The target was a redox-active protein from Labilibaculum antarcticum, or possibly a single domain of it.

Target sequence: MSFPHKKTKADIALKYFHKPPGYFNCAQAIYKSFQEEYQITNDEIIEFSKYGNGKAKDGNCGAYYSALELLKDKPELVDEFTRRFQEKSEYLSCFDIRFNYSMSCTNLVRLASDLLEELTPLSSEK

Its site combined helical residues (C94, F95, R98, F99, C105, T106 and N107) with loop residues (H18, K19, Y23, N53, G54, K55 and S104), presenting aromatic rings, positive charges and small polar groups. The binder, a 66-residue miniprotein, faced this surface with its second and third helices.

Starting binder sequence: NSVEERFREFLKSRGAKPGQSAKELFLLFMDFLAENPKEILGNASEEEEQRLQAMGKRVILEYQAQ

Predicted complex (target, then binder):
């Protein structure tokens, strides 16, 4: 008897990140992974294309930006997420992380997804 | 043509200048990747992604140094 293997949010995000059919960027991949839990519309995911590729506020990593948008109503979680994210990424801006620290986009998407899931255990168990 | 040759051609087509800032050239590199995600990023392993990043950084530094 095999146990059901529940996909992590990182697994879901990376399924869509730069993959068909939408070839989502990092900002969109986070939104897609958490779509059900935050009731995100498909139009919102399309709109979030504009926050990838170093184009988010302050040039920030799009995965980080999307995570903050989902946490925006919980400022203590925003602070903790930022601290833990930056502990691994060294920087927040896409340029600094990618160019100066050389952490991959795949790892940034994984990191943001894992931290979101860890800090906001969004269980649909009822 | 190699992915590097395509990136260099992309930079020319977007009017990249000798001595242009690394941040501006990095954003062009991001635009280059986004135009052809199926061909360049589709199914790329994490190792292949790292090699793409290293290539992009090398080309950017060459432009910046001109």
């Amino acid at each position: 008897m095999s146990f059901p293997h529940k996909k992590t949010k990182a697994d879901i995000a990376l399924k869509y990140f730069h993959k068909p059919p939408g070839y989502f960027n990092c900002a969109q991949a986070i939104y897609k992974s958490f779509q059900e839990e935050y009731q995100i519309t498909n139009d919102e995911i399309i709109e979030f294309s504009k926050y990838g590729n170093g184009k988010a506020k302050d040039g920030n990593c799009g995965a980080y930006y999307s995570a903050l948008e989902l946490l925006k109503d919980k400022p203590e979680l925003v602070d903790e997420f930022t601290r833990r994210f930056q502990e691994k990424s060294e920087y927040l801006s896409c340029f600094d992380i990618r160019f100066n620290y050389s952490m991959s986009c795949t790892n940034l998407v994984r990191l943001a997804s894992d931290l979101l899931e860890e800090l906001t255990p969004l269980s649909s168990e009822k | 043509n190699s992915v590097e040759e395509r990136f260099r051609e992309f930079l020319k087509s977007r009017g990249a200048k000798p001595g242009q800032s690394a941040k501006e050239l990095f954003l062009l590199f991001m635009d280059f990747l986004a135009e052809n995600p199926k061909e360049i990023l589709g199914n790329a392993s994490e190792e292949e992604e790292q090699r793409l990043q290293a290539m992009g950084k090398r080309v950017i530094l060459e432009y910046q140094a001109q």

Nothing was measured experimentally; all structures and effects on binding were computational predictions. Each trial was built on the best design so far, the current lead, and compared with it.

The first trial combined K23->E, G42->A and Q53->H, and the model estimated that they boosted binding greatly. In the binder's second helix, G42 had only grazed the target's H18 and K19, whereas A42 lay against the target's Y23 and made a backbone hydrogen bond to K19. Alanine favors a helix more than glycine does and may have steadied this segment. In the third helix, H53 kept the glutamine's hydrogen bond to the target's R98 and also rested against that residue. E23, like the lysine before it, leaned on the target's F95.

Elsewhere, the binder's E46 and E49 gained contact with the target's S104, and E49 with C105, while the binder's M30 lost touch with R98. No single mutation could be credited, and all three passed into the new lead.

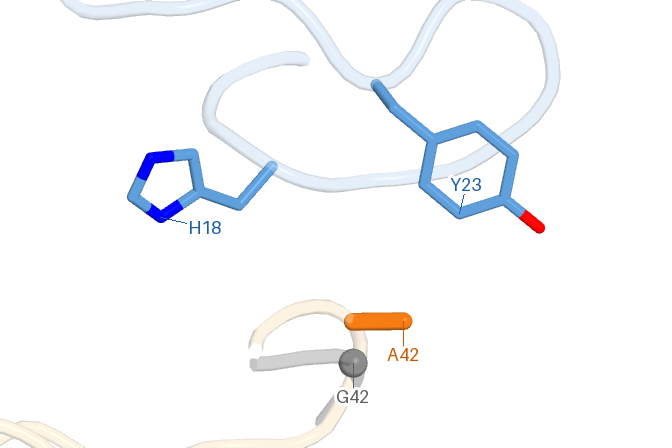
G42->A near the target's H18 and Y23, with the old residue in gray, the new one in orange and the target's residues in blue. The close-ups each come from a single predicted structure, whose polar contacts are dashed; only those that persist from model to model count as bonds in the text.

The G19->S variant was predicted to bind more strongly than the current lead. Position 19 lay in a binder loop and had no stable contact with the target as either residue, so the contacts did not explain the gain. Serine may have restricted the loop's flexibility. The mutation was carried forward.

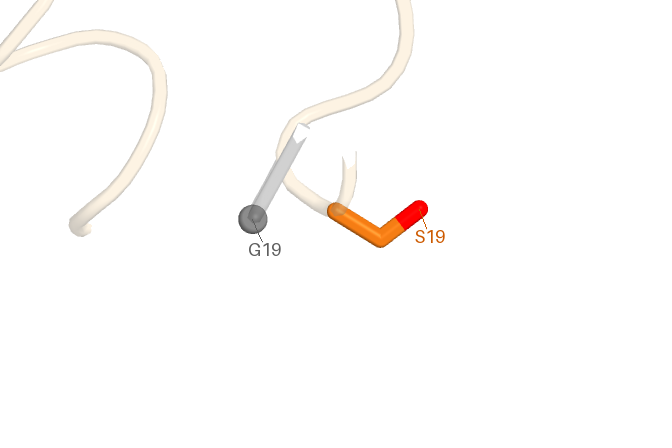
G19->S, with no target residue close enough to be drawn.

What E46->P, K57->P and L61->V did to predicted binding was weaken it sharply. All three lay in the binder's third helix. E46 had hydrogen-bonded to the target's S104 and N107, and P46 made no lasting contact. P57 touched the target's R98 and F99 but lacked the lysine's hydrogen bond to the F99 backbone, and V61 no longer reached F99 as leucine had.

The binder's E49 and Q50 also lost hydrogen bonds, to the target's C105 backbone and R98 respectively. Proline cannot donate a backbone hydrogen bond, so distortion of the helix was a plausible cause of this wider damage. The lead was retained.

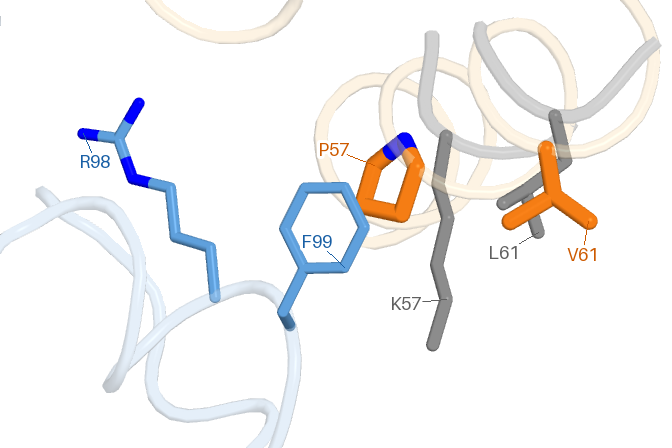
K57->P and L61->V beside the target's R98 and F99.

For R51->E, predicted affinity was essentially unaltered. Neither residue engaged the target from this position in the third helix, which probably explained why a full reversal of charge mattered so little. The mutation was not kept.

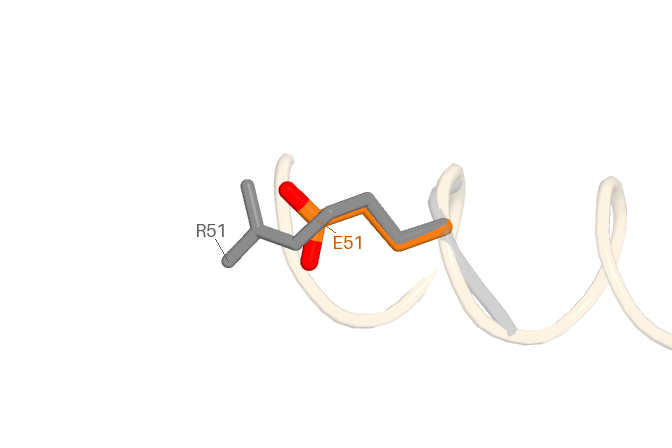
R51->E, with no target residue within drawing range.

With D31->Y, modelled binding weakened severely. In the binder's second helix, D31 had formed a salt bridge with the target's K55. Tyrosine, bulky and uncharged, lost that pairing and found no stable contact to replace it. Because the mutation stood alone, it gave direct evidence for the value of aspartate here, most likely through its charge. D31 stayed.

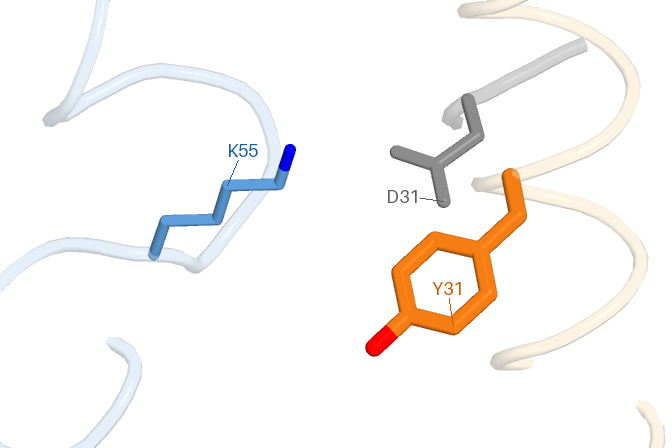
D31->Y opposite the target's K55.

The model estimated that A34->S made no appreciable difference to binding. Both side chains only brushed the target's N53 from the second helix, and the added hydroxyl gained no hydrogen bond to the target. The lead kept its alanine.

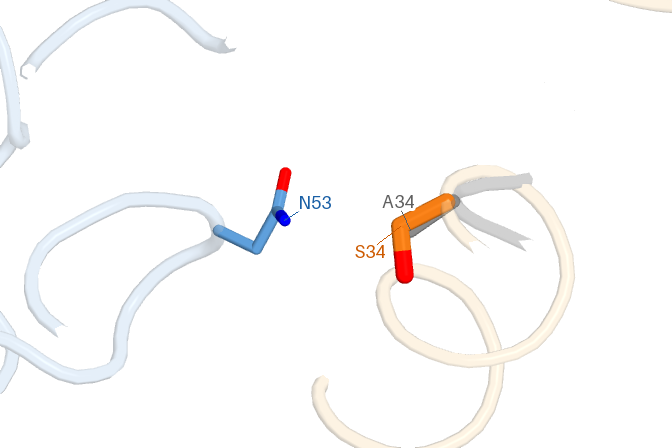
A34->S next to the target's N53.

The variant carrying A22->S, E46->F and K57->Y was predicted to bind far less strongly than the current lead. In the lead, A22 had nestled against the target's F95 and F99, E46 had bonded to S104 and N107, and K57 to the F99 backbone. The variant could not be placed reliably on the target, so its contacts were unknown. Replacing two flexible, hydrogen-bonding side chains with bulky rings was a possible cause, but the mutations were not separated. The variant was discarded.

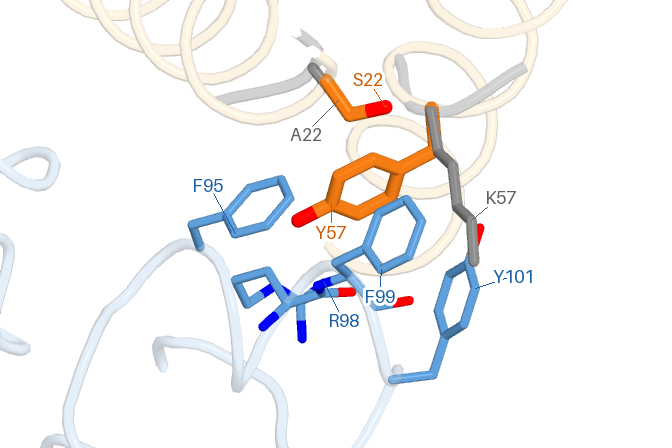
K57->Y and A22->S with the target's F95, R98, F99 and Y101.

The next trial joined A22->S with P37->V and Q50->N, and their predicted effect was to strengthen binding. S22 preserved the contacts with the target's F95 and F99, which suggested that serine alone had not caused the preceding loss. In the second helix, P37 had touched the target's Y23, while V37 reached both Y23 and H18, offering their rings a branched nonpolar surface.

In the third helix, the shorter N50 kept the hydrogen bond to the target's R98 but gave up the glutamine's bond to the S102 backbone and its contact with S104. The binder's E49 also drew away from S104. Despite these losses, the three mutations together made the new lead.

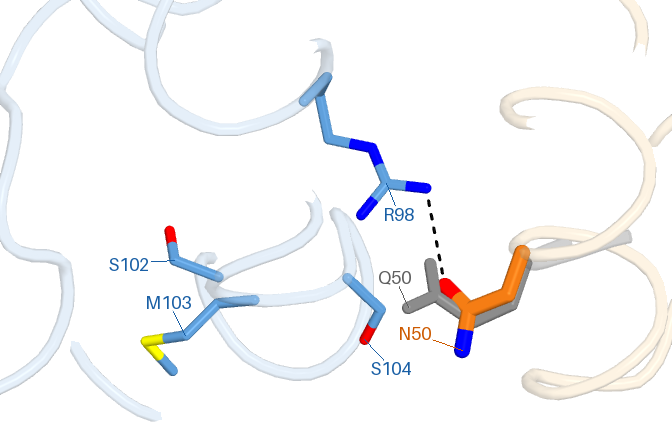
Q50->N among the target's R98, S102, M103 and S104.

For K38->R, E49->I and M55->A together, predicted affinity was reduced. R38 rested on the target's Y23 as lysine had, and binder position 55 made no persistent contact before or after. The main local change was in the third helix, where E49 had hydrogen-bonded to the target's T106 and the backbone of C105. Isoleucine could make neither bond and merely skimmed H18, R98 and T106. The binder's E46 gained contact with T106, but the variant was not adopted.

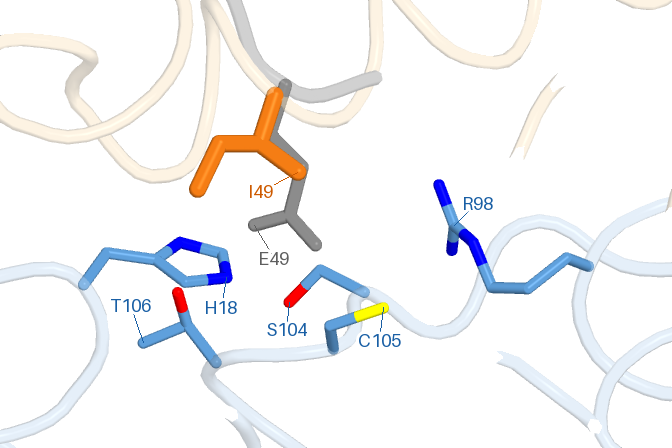
E49->I amid the target's H18, R98, S104, C105 and T106.

With E49->I alone, predicted binding also weakened. The bonds to the target's C105 and T106 again disappeared, leaving only glancing contact with H18 and R98. This mutation was therefore sufficient to cause a loss, presumably because a hydrocarbon side chain could not satisfy the polar groups that glutamate had engaged. E49 was retained.

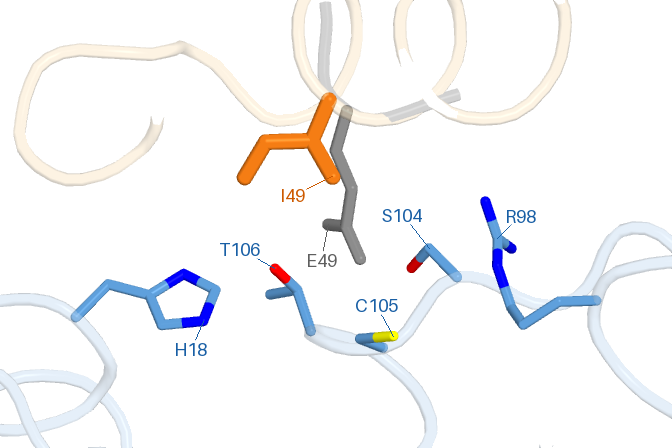
E49->I as a single mutation, with the target's H18, R98, S104, C105 and T106.

The model estimated that E23->D, K38->F and A42->M, all in the second helix, diminished binding. D23 still touched the target's F95, and F38 still touched Y23. M42 kept the backbone bond to the target's K19 and the contact with Y23, and extended to P20. The contacts thus offered no clear reason for the decline, and the extra nonpolar surface brought no net benefit. The lead stood.

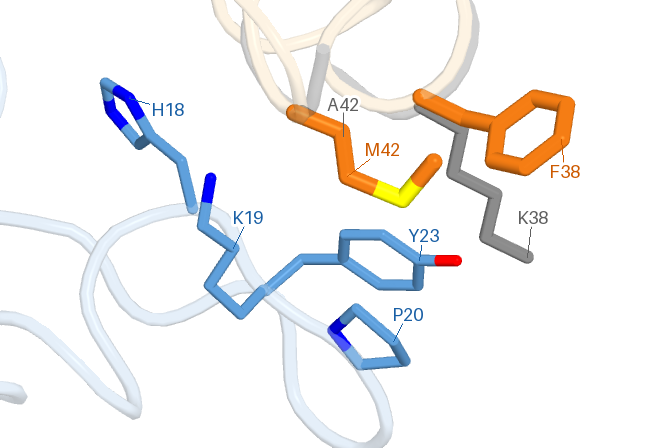
A42->M and K38->F beside the target's H18, K19, P20 and Y23.

The E49->R variant was predicted to bind much less strongly than the current lead. Arginine lost the hydrogen bonds to the target's C105 and T106 and only grazed F17, H18 and T106. The disturbance spread along the binder's helix: E46 lost its bond to the target's N107 and its close fit against S104, and N50 lost its bond to R98. A long, positive hydrogen-bond donor seemed poorly matched to a place that had suited an acceptor, and it was rejected.

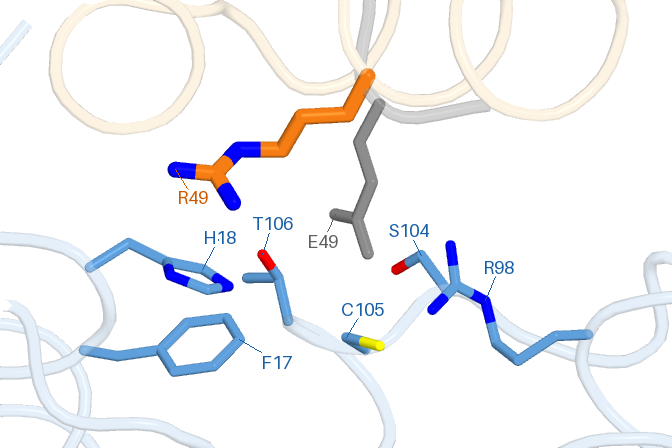
E49->R with the target's F17, H18, R98, S104, C105 and T106.

What F26->Q, A42->V and E46->L did to computed binding was weaken it greatly. From the second helix, F26 had spanned the target's C94, F95, R98 and F99, a patch well suited to a broad aromatic ring. Glutamine reached only F95 and F99. L46 lay against the target's T106 and N107 but could not reproduce the glutamate's hydrogen bonds, and the binder's N50 lost its bond to R98. V42 largely preserved the alanine's contacts, making positions 26 and 46 the likelier sources of the loss. None of the three was kept.

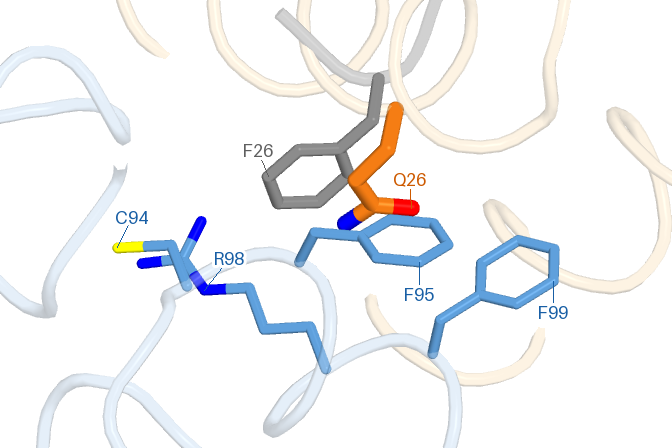
F26->Q facing the target's C94, F95, R98 and F99.

For the reversion S22->A, predicted affinity was about the same. Either small residue fitted against the target's F95 and F99. The earlier gain that accompanied serine therefore probably came from V37, N50 or both. S22 remained in the lead.

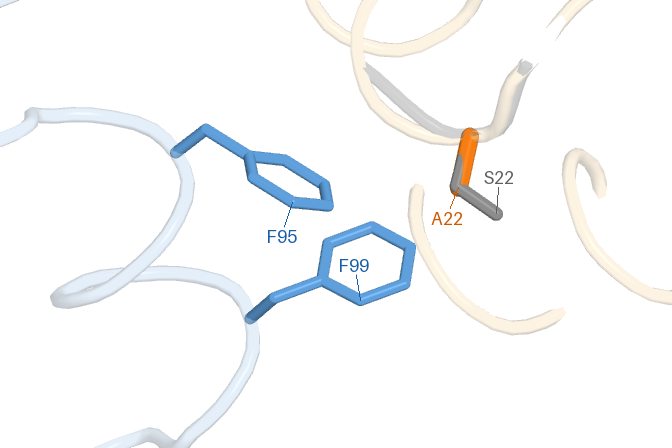
S22->A against the target's F95 and F99.

With A42->K, E49->T and N50->E, modelled binding fell steeply. K42 maintained the backbone bond to the target's K19 and the contact with Y23. E50 formed a salt bridge with the target's R98 and touched S104, while the binder's E46 shifted its packing from S104 to T106. T49, however, made no lasting contact, probably being too short to reach the target's C105 and T106. That loss fitted the other substitutions at position 49, though it was not isolated here. Even with a new salt bridge, the variant did not displace the lead.

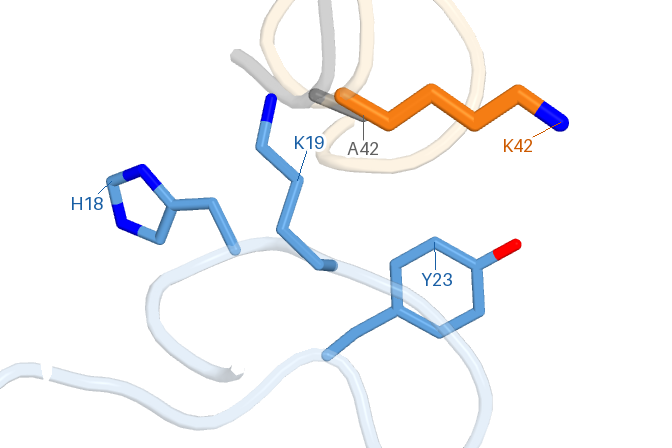
A42->K near the target's H18, K19 and Y23.

The model estimated that F26->V, D31->N and E46->M diminished binding markedly. Valine retained the target's F95 and F99 but, like glutamine, missed C94 and R98. N31 reduced the salt bridge with the target's K55 to a hydrogen bond, and M46 touched S104 without bonding to it or to N107.

The binder's M30 regained contact with R98, but its L27, N50 and I60 lost their interactions with the target's G54, R98 and F99 respectively. Any of the three mutations could have contributed, and the lead was unchanged.

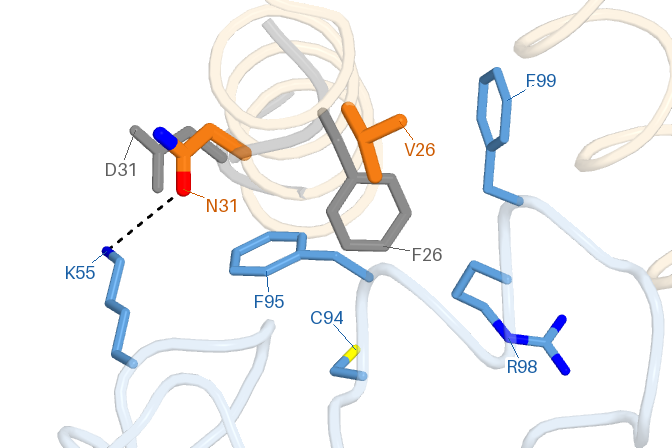
F26->V and D31->N with the target's K55, C94, F95, R98 and F99.

The variant with L41->M, A42->S and K57->R was predicted to bind about as strongly as the current lead. M41 took over the leucine's contact with the target's H18, and S42 kept the alanine's interactions with K19 and Y23. R57 still lay along the target's F99, although the hydrogen bond to its backbone was gone. These conservative changes were tolerated as a group but were not carried forward.

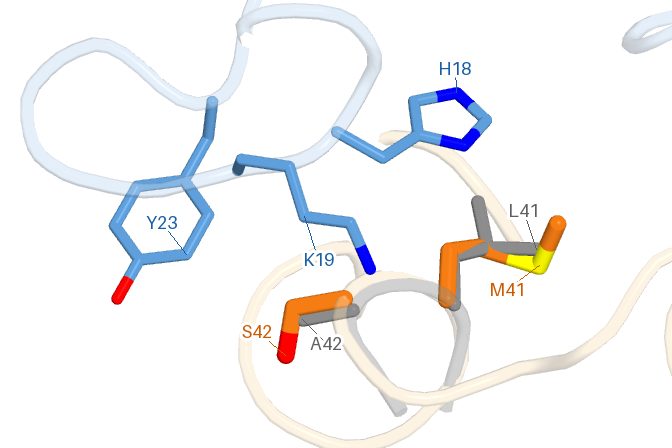
A42->S and L41->M beside the target's H18, K19 and Y23.

The best design overall was thus the lead from the eighth trial, carrying G19->S, A22->S, K23->E, P37->V, G42->A, Q50->N and Q53->H. It was predicted to bind far more strongly than the starting design, with a confidently modelled interface.

Final binder sequence: NSVEERFREFLKSRGAKPSQSSEELFLLFMDFLAENVKEILANASEEEENRLHAMGKRVILEYQAQ

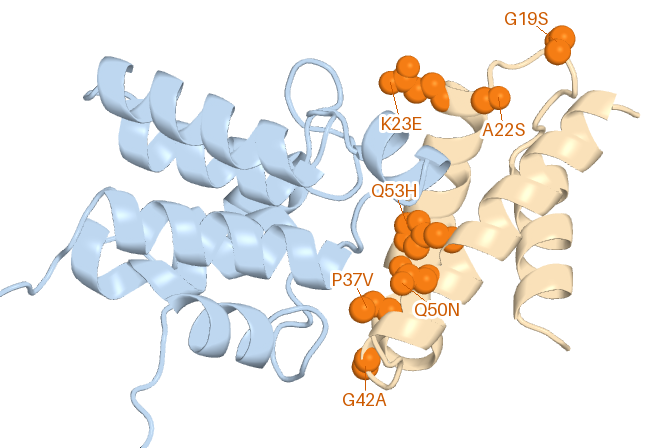
The whole final complex, with the target in pale blue, the binder in pale orange and the side chains that differ from the start as orange spheres.

For this target, the predictions favored two acidic anchors most clearly: the binder's D31, paired with the target's K55, and its E49, bonded to the target's T106 and the C105 backbone. Combined mutations also pointed to a glutamate at binder position 46 for the target's S104 and N107, and to an aromatic ring at position 26 for C94, F95, R98 and F99.

Around these, the favored design placed a small residue at 22 against the target's F95 and F99, K57 and I60 along F99, and the polar N50 and H53 at R98. It met the target's H18 and Y23 with the nonpolar V37, L41 and A42, and had serine in the binder loop at 19. The predictions argued against trading the acidic side chains for nonpolar, aromatic or positive ones and, less directly, against replacing the ring at 26 or putting prolines into the third helix.